# Fitting an antibody to the loops of CinA

How do you grip a protein surface made largely of loops? This site offers an exposed tryptophan, stretches of open backbone and a scattering of acidic side chains. A binder has to cover the greasy ring while finding partners for the polar groups it takes out of water.

Our target is damage inducible protein CinA from Halobacteria: MNDDIDRTLPMDVADALRETEETLSVAESCTGGLIGAAITAVPGASDYFESGLTTYAYDAKRRHLGVGREPLDEHGAVSEPVAREMARGVRDVTNVTWGVSTTGVAGPTGGGEETPVGTVFIGVAYAGPWGSESSYATVSRYEFSGDRADVRAKTVDRALADLLAEVKGQHPEAVDAETDIDLETNADTDTDTDTDTDTAE

We start from this antibody Fv: VH: QVQLVQSGAEVQKPGASVKVSCKASGYTFTDLVINWVRQATGQGLEWMGWMNMGSDKTGYAQKFQGRVTLTRNTSISTAYMELTSLRSEDTAVYYCATIKYIKRLNTVYLEYWGQGTLVTVSS VL: DIQLTQSPSSLSASVGDSVTITCRASQGIYNNLAWYQQRPGKVPEVLIYAASTLQSGVPSRFSGSGSGTDFTLTISSLQPEDVATYYCQKNGIDTITFGQGTRLEIK

The two are predicted to dock like this:
Amino acid sequence: MNDDIDRTLPMDVADALRETEETLSVAESCTGGLIGAAITAVPGASDYFESGLTTYAYDAKRRHLGVGREPLDEHGAVSEPVAREMARGVRDVTNVTWGVSTTGVAGPTGGGEETPVGTVFIGVAYAGPWGSESSYATVSRYEFSGDRADVRAKTVDRALADLLAEVKGQHPEAVDAETDIDLETNADTDTDTDTDTDTAE
Amino acid sequence: QVQLVQSGAEVQKPGASVKVSCKASGYTFTDLVINWVRQATGQGLEWMGWMNMGSDKTGYAQKFQGRVTLTRNTSISTAYMELTSLRSEDTAVYYCATIKYIKRLNTVYLEYWGQGTLVTVSS
Amino acid sequence: DIQLTQSPSSLSASVGDSVTITCRASQGIYNNLAWYQQRPGKVPEVLIYAASTLQSGVPSRFSGSGSGTDFTLTISSLQPEDVATYYCQKNGIDTITFGQGTRLEIK
């Protein structure tokens, strides 16, 4: 790597998670494994990256991530409740600090009235220090422009940026290097974020 | 080394309450997360809940929700467990214990244990 | 809710024997499992955490293995002081769950 370092999200995520000594798994639907690919392109990703689960089908989300039948039946796979359960599921099944999920309509078909093509939900789940009641899952909704490849690529970048923002929120000093990237994610994007605090099981 | 010293044995009647104390030393008290575990004679370990001595936050096992209350007094480095509406099946040894939290492994176990407090509930 | 089921409930073996105790989780817990020893009249003490990591000061005749749902504690060359009840344990988000215990006696 040359001295004139181009800042990239996967490298920023690597730096943050190494400094905080935290771990990561991802649950991908519409991105099909692209987030895992972006993460593992950074040498030494095994220091913090446990696994990526591509759960494209309804039953795969239930079987591998423990996503409930009711949220899937009531809200569909492209929804806030399902994205939240995917993020919590991958965090808990793989026993990591951070779970990230993506589910959306990459197109060119599959859009509906409430979920037009380009609609993506991104979940981030955190397992805080044991006994702190600081564990949670947050979900943001985006509408990305472009063709299928554009929507998927924008989702990867946004998911990594959302993760990094949550890591910064929990560990401000660990990410005091520049962590924000000026992303082309604001084209027709209306971000709605909803956060649920985990309760003791 | 953390040391946990618990209050002495108690005998109570059904319907009463009991409050067991657990005095900690050898560590910064407000850095501890103290758990409570009970064990009926000849039976297994049963987790009751935890209290974070710094933040004052608590969590309870579902079985004990509504009957157990965990409190603390930081000035004397002492945690308390109060169990109400006692029944004969609450007869057990009650332990306090500190956690070991291994962040990188997302792993918790109970590292240092108090000596236990026998609570007997008899009619 | 994840349940831990130990087997057997009790066993008896001779000094020098090798014994195994199993713990099965109702769903995957990766390597999030600890083993405790409770000698008669004593408080529980951790032997193993993260499925296979031996706690400092624990004799090397104790070993742990497994991942996912099936875990094993092995005691090789059993000693008289190993008379105890053994518990497995996992943690969740701000929760702890114990197995029901396995009582080991020496003939």
């Amino acid at each position: 790597m040359n001295d004139d370092i181009d800042r990239t999200l996967p490298m920023d995520v690597a730096d943050a998670l190494r400094e905080t000594e935290e771990t990561l798994s991802v649950a991908e639907s519409c991105t099909g494994g692209l987030i895992g690919a972006a993460i593992t392109a950074v040498p030494g990703a095994s220091d913090y990256f446990e696994s990526g689960l591509t759960t494209y089908a309804y039953d795969a989300k239930r079987r591998h991530l423990g996503v409930g039948r009711e949220p899937l039946d009531e809200h569909g796979a492209v929804s806030e409740p399902v994205a939240r359960e995917m993020a919590r599921g991958v965090r808990d099944v793989t026993n990591v600090t951070w779970g990230v999920s993506t589910t959306g309509v990459a197109g060119p078909t599959g859009g509906g009235e409430e979920t037009p093509v380009g609609t993506v939900f991104i979940g981030v789940a955190y397992a805080g220090p044991w006994g702190s009641e600081s564990s949670y899952a947050t979900v943001s909704r985006y509408e990305f422009s472009g063709d299928r490849a554009d929507v998927r690529a924008k989702t990867v970048d946004r998911a990594l940026a959302d993760l990094l923002a949550e890591v910064k929120g929990q560990h401000p000093e660990a990410v005091d290097a520049e962590t924000d990237i000026d992303l082309e994610t604001n084209a027709d994007t209306d971000t709605d974020t909803d956060t649920d605090t985990d309760t003791a099981e | 080394q953390v040391q946990l010293v618990q209050s002495g044995a108690e005998v109570q009647k059904p319907g009463a309450s009991v409050k067991v104390s657990c005095k900690a030393s050898g560590y910064t008290f407000t850095d501890l997360v103290i758990n409570w575990v009970r064990q009926a004679t000849g039976q297994g370990l049963e987790w009751m809940g935890w209290m974070n001595m710094g933040s004052d936050k608590t969590g309870y096992a579902q079985k004990f929700q509504g009957r157990v209350t965990l409190t603390r007094n930081t000035s004397i480095s002492t945690a308390y467990m109060e169990l109400t509406s006692l029944r004969s099946e609450d007869t057990a040894v009650y332990y306090c214990a500190t956690i070991k939290y291994i962040k990188r492994l997302n792993t918790v176990y109970l590292e240092y244990w108090g000596q236990g407090t026998l609570v007997t509930v008899s009619s | 809710d994840i349940q831990l089921t130990q087997s057997p409930s009790s066993l008896s073996a001779s000094v020098g024997d090798s014994v195994t105790i199993t713990c099965r989780a109702s769903q995957g817990i990766y390597n999030n499992l600890a083993w405790y020893q409770q000698r008669p009249g004593k408080v529980p003490e951790v032997l193993i955490y993260a499925a296979s990591t031996l706690q400092s000061g624990v004799p090397s005749r104790f070993s742990g293995s497994g991942s996912g749902t099936d875990f094993t504690l092995t005691i090789s060359s059993l000693q008289p002081e190993d008379v105890a009840t053994y518990y497995c344990q996992k943690n969740g988000i701000d929760t702890i769950t114990f197995g029901q215990g396995t009582r080991l006696e020496i003939k």

Nothing here is measured in a lab: every structure and binding effect is a computational prediction. Numbering runs sequentially along each chain. Antibody residues carry the label VH or VL, and unlabelled residues belong to the target.

At the outset, both chains surround W130, while CDR-H3 and CDR-L1 meet near N95. Each mutant is built on the running best and compared with it.

## The W130 loop and the rim

We begin with VH N52T and VL D94Y together, and the pair is predicted to reduce affinity sharply. Originally, VH N52 hydrogen-bonds to the backbone of G131, and VL D94 to the backbones of G131 and E133. The mutant yields no reliable bound structure. Losing both grips on one loop could explain that, but we cannot divide the blame. We keep the starting design.

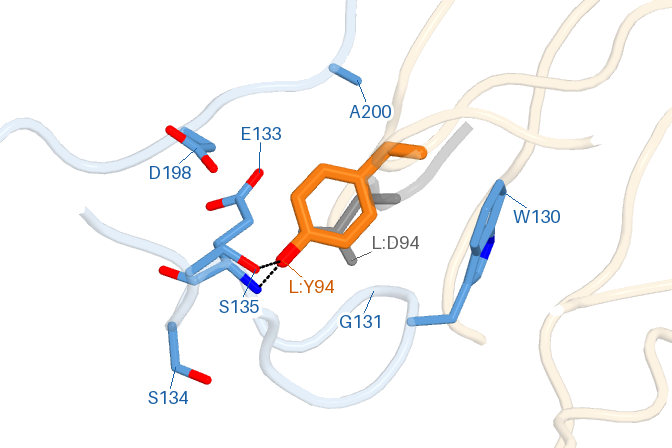
VL D94Y near target W130, G131 and E133, with the old side chain in gray, the new one in orange and target residues in blue. The close-ups each come from a single predicted structure, whose polar contacts are dashed; some don't hold up in repeat predictions, and the text doesn't count them.

With VH K57T applied, predicted binding is maintained. The CDR-H2 lysine hydrogen-bonds to the backbone of S132, whereas the shorter threonine only grazes G131 and E133. That bond appears dispensable, but there is no gain to carry forward.

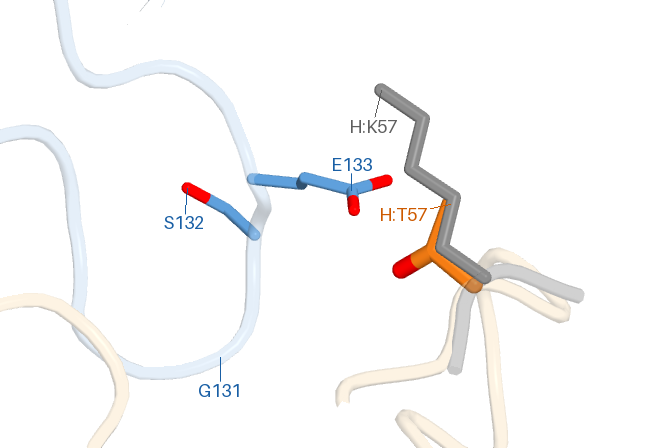
VH K57T beside target G131, S132 and E133.

VH R104S makes modelled binding no different. This CDR-H3 arginine only brushes E21 and T23, and serine makes no lasting contact. VH W50 also loses its packing on E133. The long cationic side chain seems to contribute little here, and the running best stands.

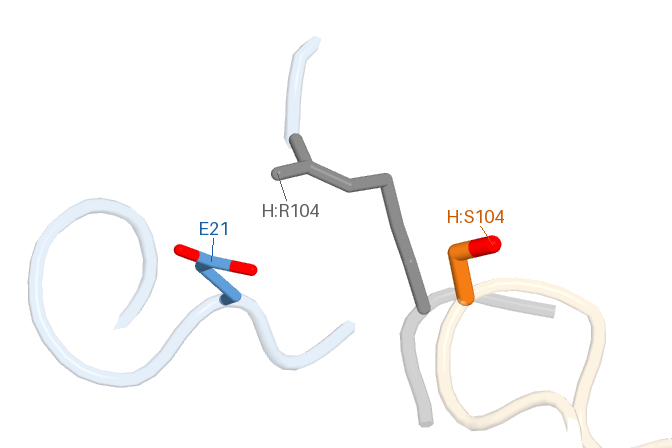
VH R104S with target E21.

Next comes VH N35Y, and predicted affinity is much worse. The small CDR-H1 asparagine packs against W130; with tyrosine, no trustworthy complex emerges. A plausible reading is that the new ring claims space the tryptophan needs. We keep asparagine.

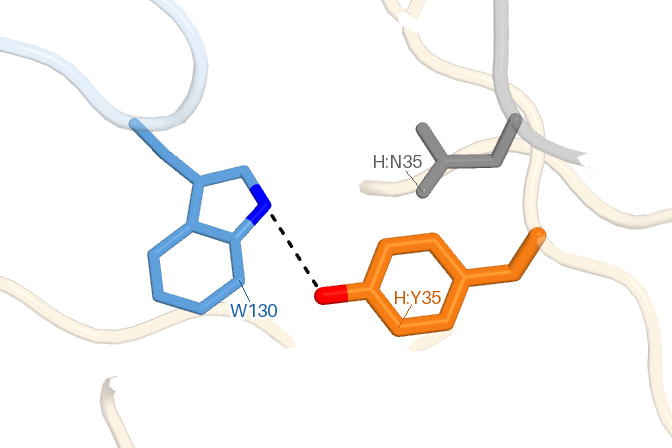
VH N35Y next to target W130.

## CDR-H3 and CDR-L3

Engineered into the running best, VH L105I tightens predicted binding. Leucine and isoleucine both hydrogen-bond to N95 through their backbone, so the contacts do not explain the gain. Isoleucine branches closer to the main chain and might steady CDR-H3, though that is conjecture. This mutant becomes the running best.

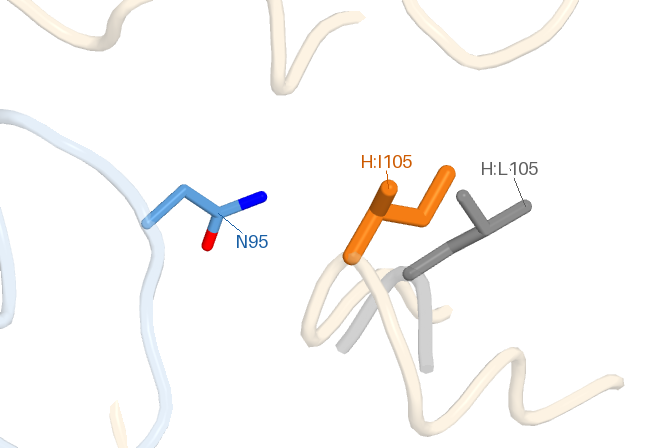
VH L105I near target N95.

After VH Y101N, the binder is expected to show a large loss in affinity. The tyrosine in CDR-H3 lies against both P129 and W130, while the asparagine mutant cannot be placed on the target with confidence. Aromatic rings pack well on proline and tryptophan, and a small amide probably cannot replace that broad face. Tyrosine stays.

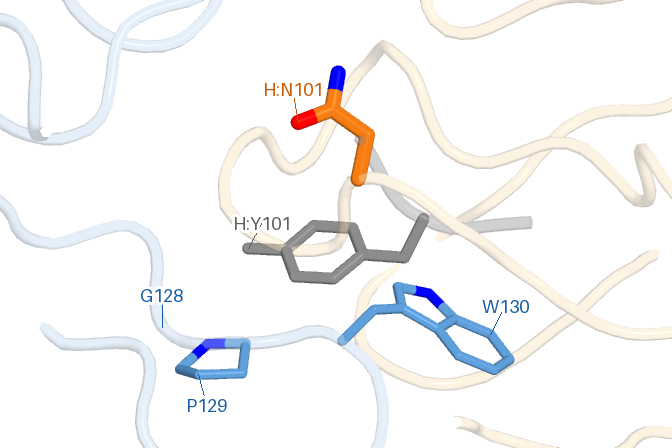
VH Y101N beside target G128, P129 and W130.

VL D94Y, now by itself, is a predicted affinity-reducing change. In CDR-L3, the aspartate's hydrogen bonds to the G131 and E133 backbones give way to tyrosine packing on E133 and D198. The neighbors rearrange too: VH K57 trades its S132 bond for a salt bridge with E133, and VL I93 gains a backbone bond to W130 but leaves A127. The new contacts apparently fail to repay the loss of the carboxylate, so we keep aspartate.

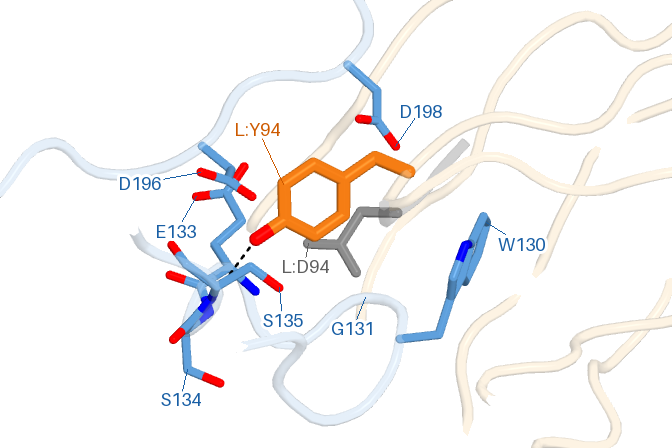
VL D94Y among target W130, G131, E133 and D198.

## CDR-L1 and the surface around V93

With VL Y30W and VL N31S applied together, modelled binding is enhanced. The tyrosine hydrogen-bonds to E50, packs on E50 and T94, and pairs backbone to backbone with V93. Tryptophan retains the E50 bond and spreads across E50, S51, V93 and T94. At VL position 31, asparagine and serine alike only skim N95, while VL I29 gains a backbone bond to that residue.

The wider ring is an appealing explanation, but neither substitution is tested alone. Both enter the running best.

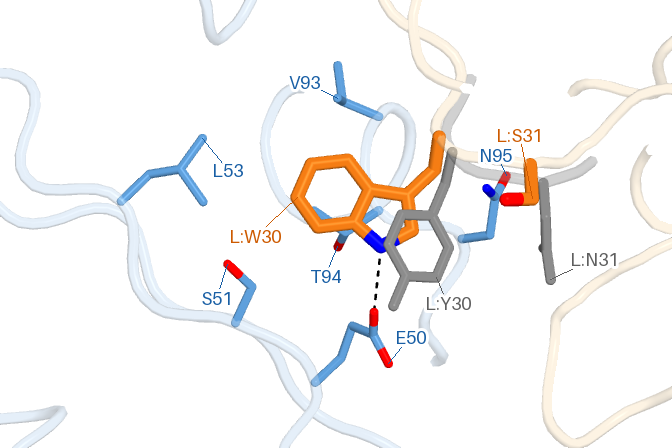
VL Y30W and VL N31S with target E50, S51, V93, T94 and N95.

VL I29Q leaves predicted binding about the same. The isoleucine's backbone bond to N95 goes, and glutamine packs on D92. Elsewhere, VH N106 gains a bond to the V96 backbone, but VL W30 loses hold of E50 and S51, and VL D1 comes close to the like-charged E201. Gains and losses seem to cancel, and we leave this substitution behind.

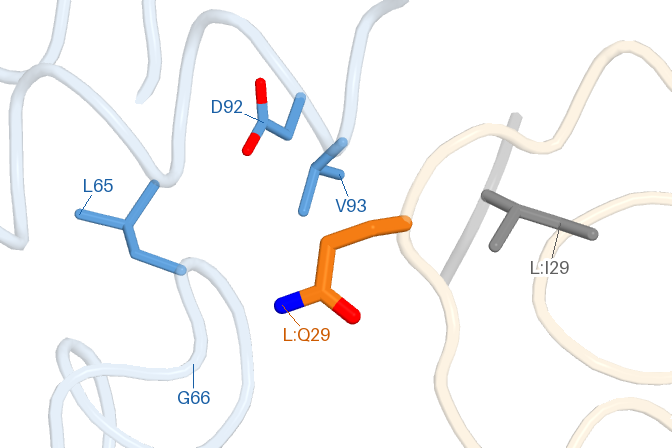
VL I29Q near target D92 and V93.

## The pocket around W130

Now take VH I99Y: computed affinity is much worse. The CDR-H3 isoleucine packs on W130. Tyrosine does too, and adds a hydrogen bond to its backbone. Other backbone bonds form to N95 and W130, although the one from VL I29 disappears. These contacts do not account for so large a loss; perhaps the bigger ring strains the pocket. Isoleucine stays.

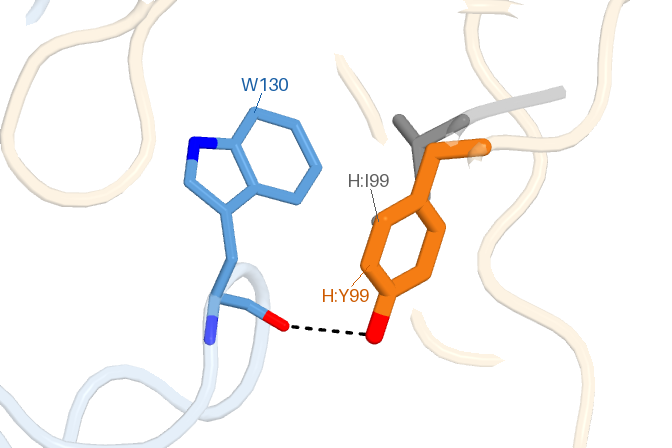
VH I99Y against target W130.

Introduced into the running best, VL D94S loosens predicted binding. Serine makes only glancing contact with W130, and the aspartate's bonds to G131 and E133 vanish. VL I93 picks up a backbone bond to W130, seemingly too little compensation. A small and a large side chain now both fall short, which points to the missing carboxylate. We retain aspartate.

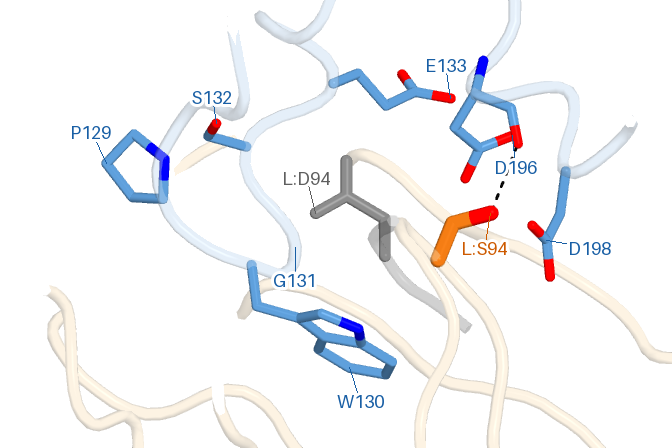
VL D94S beside the target loop from P129 to E133.

After VH V108Y, the binder is predicted to lose much of its affinity. Valine packs on W130 from CDR-H3, and the tyrosine mutant has no dependable bound structure. As at VH positions 35 and 99, crowding around the tryptophan is a likely cause. The running best is unchanged.

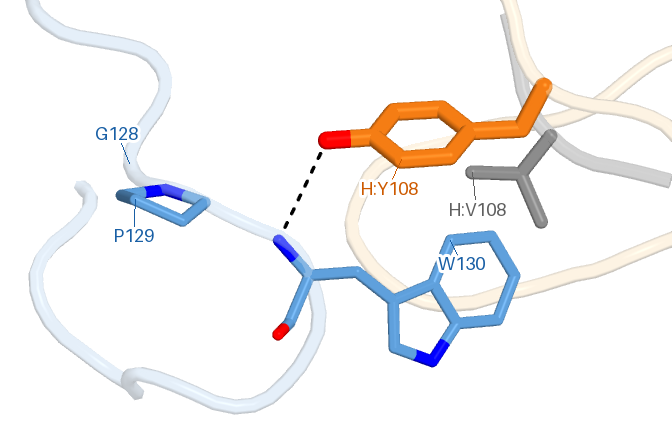
VH V108Y near target G128, P129 and W130.

VH Y101H is, by prediction, a strongly affinity-reducing change. Histidine still packs on W130 but gives up the tyrosine's contact with P129. Taken with the asparagine mutant, this suggests the position needs a ring broad enough to cover both residues. Again we keep tyrosine.

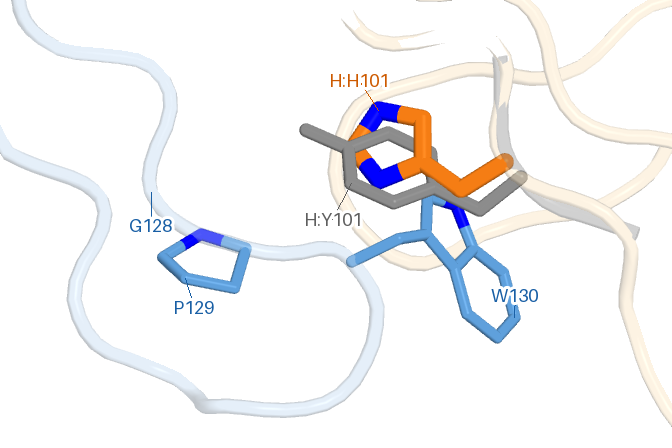
VH Y101H with target G128, P129 and W130.

## The VL loops

With VL G28F applied, binding is expected to be reduced. This CDR-L1 glycine hardly reaches V93. Phenylalanine packs against it, but VL I29 loses its backbone bond to N95. Glycine permits backbone shapes that other residues resist, so the loop may pay more in strain than the ring earns. Glycine stays.

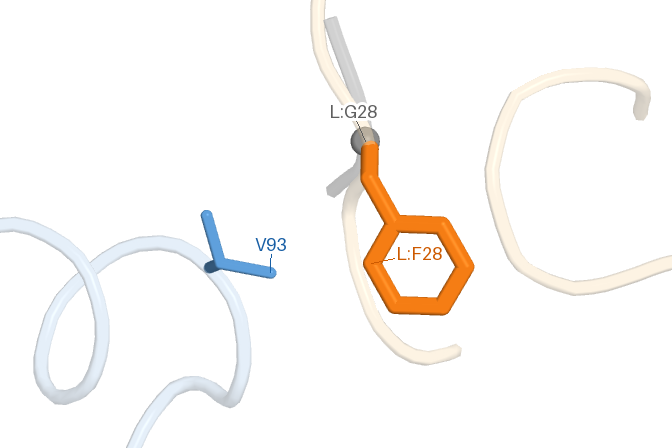
VL G28F next to target V93.

VL I29F makes predicted binding stronger. The isoleucine's backbone bond to N95 is replaced by phenylalanine packing on V93. VL S31 now hydrogen-bonds to N95 through both backbone and side chain, and VL N32 adds a backbone bond, although VL W30 loses its bond to E50. Unlike glutamine, the ring offers V93 a nonpolar face, and it may seat the loop better against N95. This is our new running best.

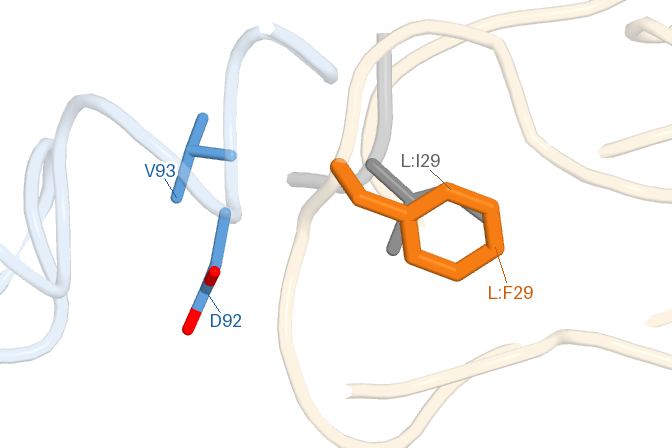
VL I29F beside target D92 and V93.

We turn to VL D94E, and predicted affinity is maintained. Glutamate preserves the aspartate's bonds to the G131 and E133 backbones, adds one to the S132 backbone, and packs on W130 and G131. Set beside tyrosine and serine, it suggests that what matters is a carboxylate accepting hydrogen bonds from this loop. The extra reach brings no clear gain, so aspartate remains.

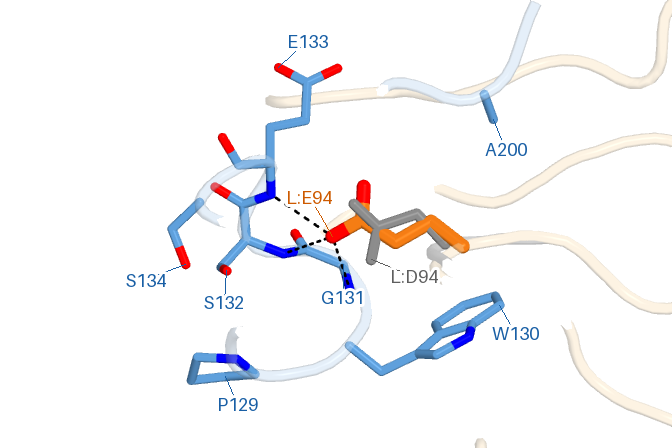
VL D94E along the target loop from P129 to S134.

## The whole interface

The best design overall carries VH L105I with VL I29F, VL Y30W and VL N31S. It is predicted to bind far better than the starting antibody, and its interface is modelled with confidence.

Here is its sequence: VH: QVQLVQSGAEVQKPGASVKVSCKASGYTFTDLVINWVRQATGQGLEWMGWMNMGSDKTGYAQKFQGRVTLTRNTSISTAYMELTSLRSEDTAVYYCATIKYIKRINTVYLEYWGQGTLVTVSS VL: DIQLTQSPSSLSASVGDSVTITCRASQGFWSNLAWYQQRPGKVPEVLIYAASTLQSGVPSRFSGSGSGTDFTLTISSLQPEDVATYYCQKNGIDTITFGQGTRLEIK

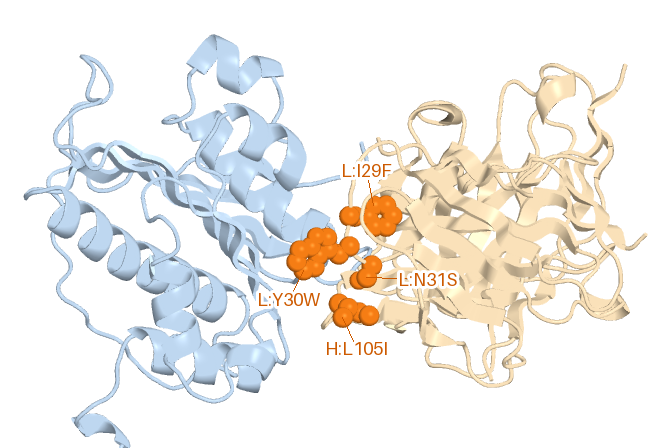
The final complex, with the target in pale blue, the antibody in pale orange and side chains that differ from the start as orange spheres.

So what does CinA want? The predictions favor a close-fitting pocket for W130, with compact side chains at VH N35, VH I99 and VH V108, and the broad ring of VH Y101 spanning P129 and W130. They also favor an acid at VL position 94, either aspartate or glutamate, to meet the backbone from G131 to E133.

The room for predicted improvement lies around V93 and N95. There the models prefer aromatic VL F29 and VL W30 against V93, polar VL S31 and VL N32 bonding to N95, and isoleucine over leucine at VH position 105. VH K57 and VH R104 each tolerate the smaller polar residue tried.

By the same predictions, avoid pushing tyrosine into the compact pocket positions, shrinking VH Y101, removing the VL D94 carboxylate or putting a bulky ring in place of VL G28.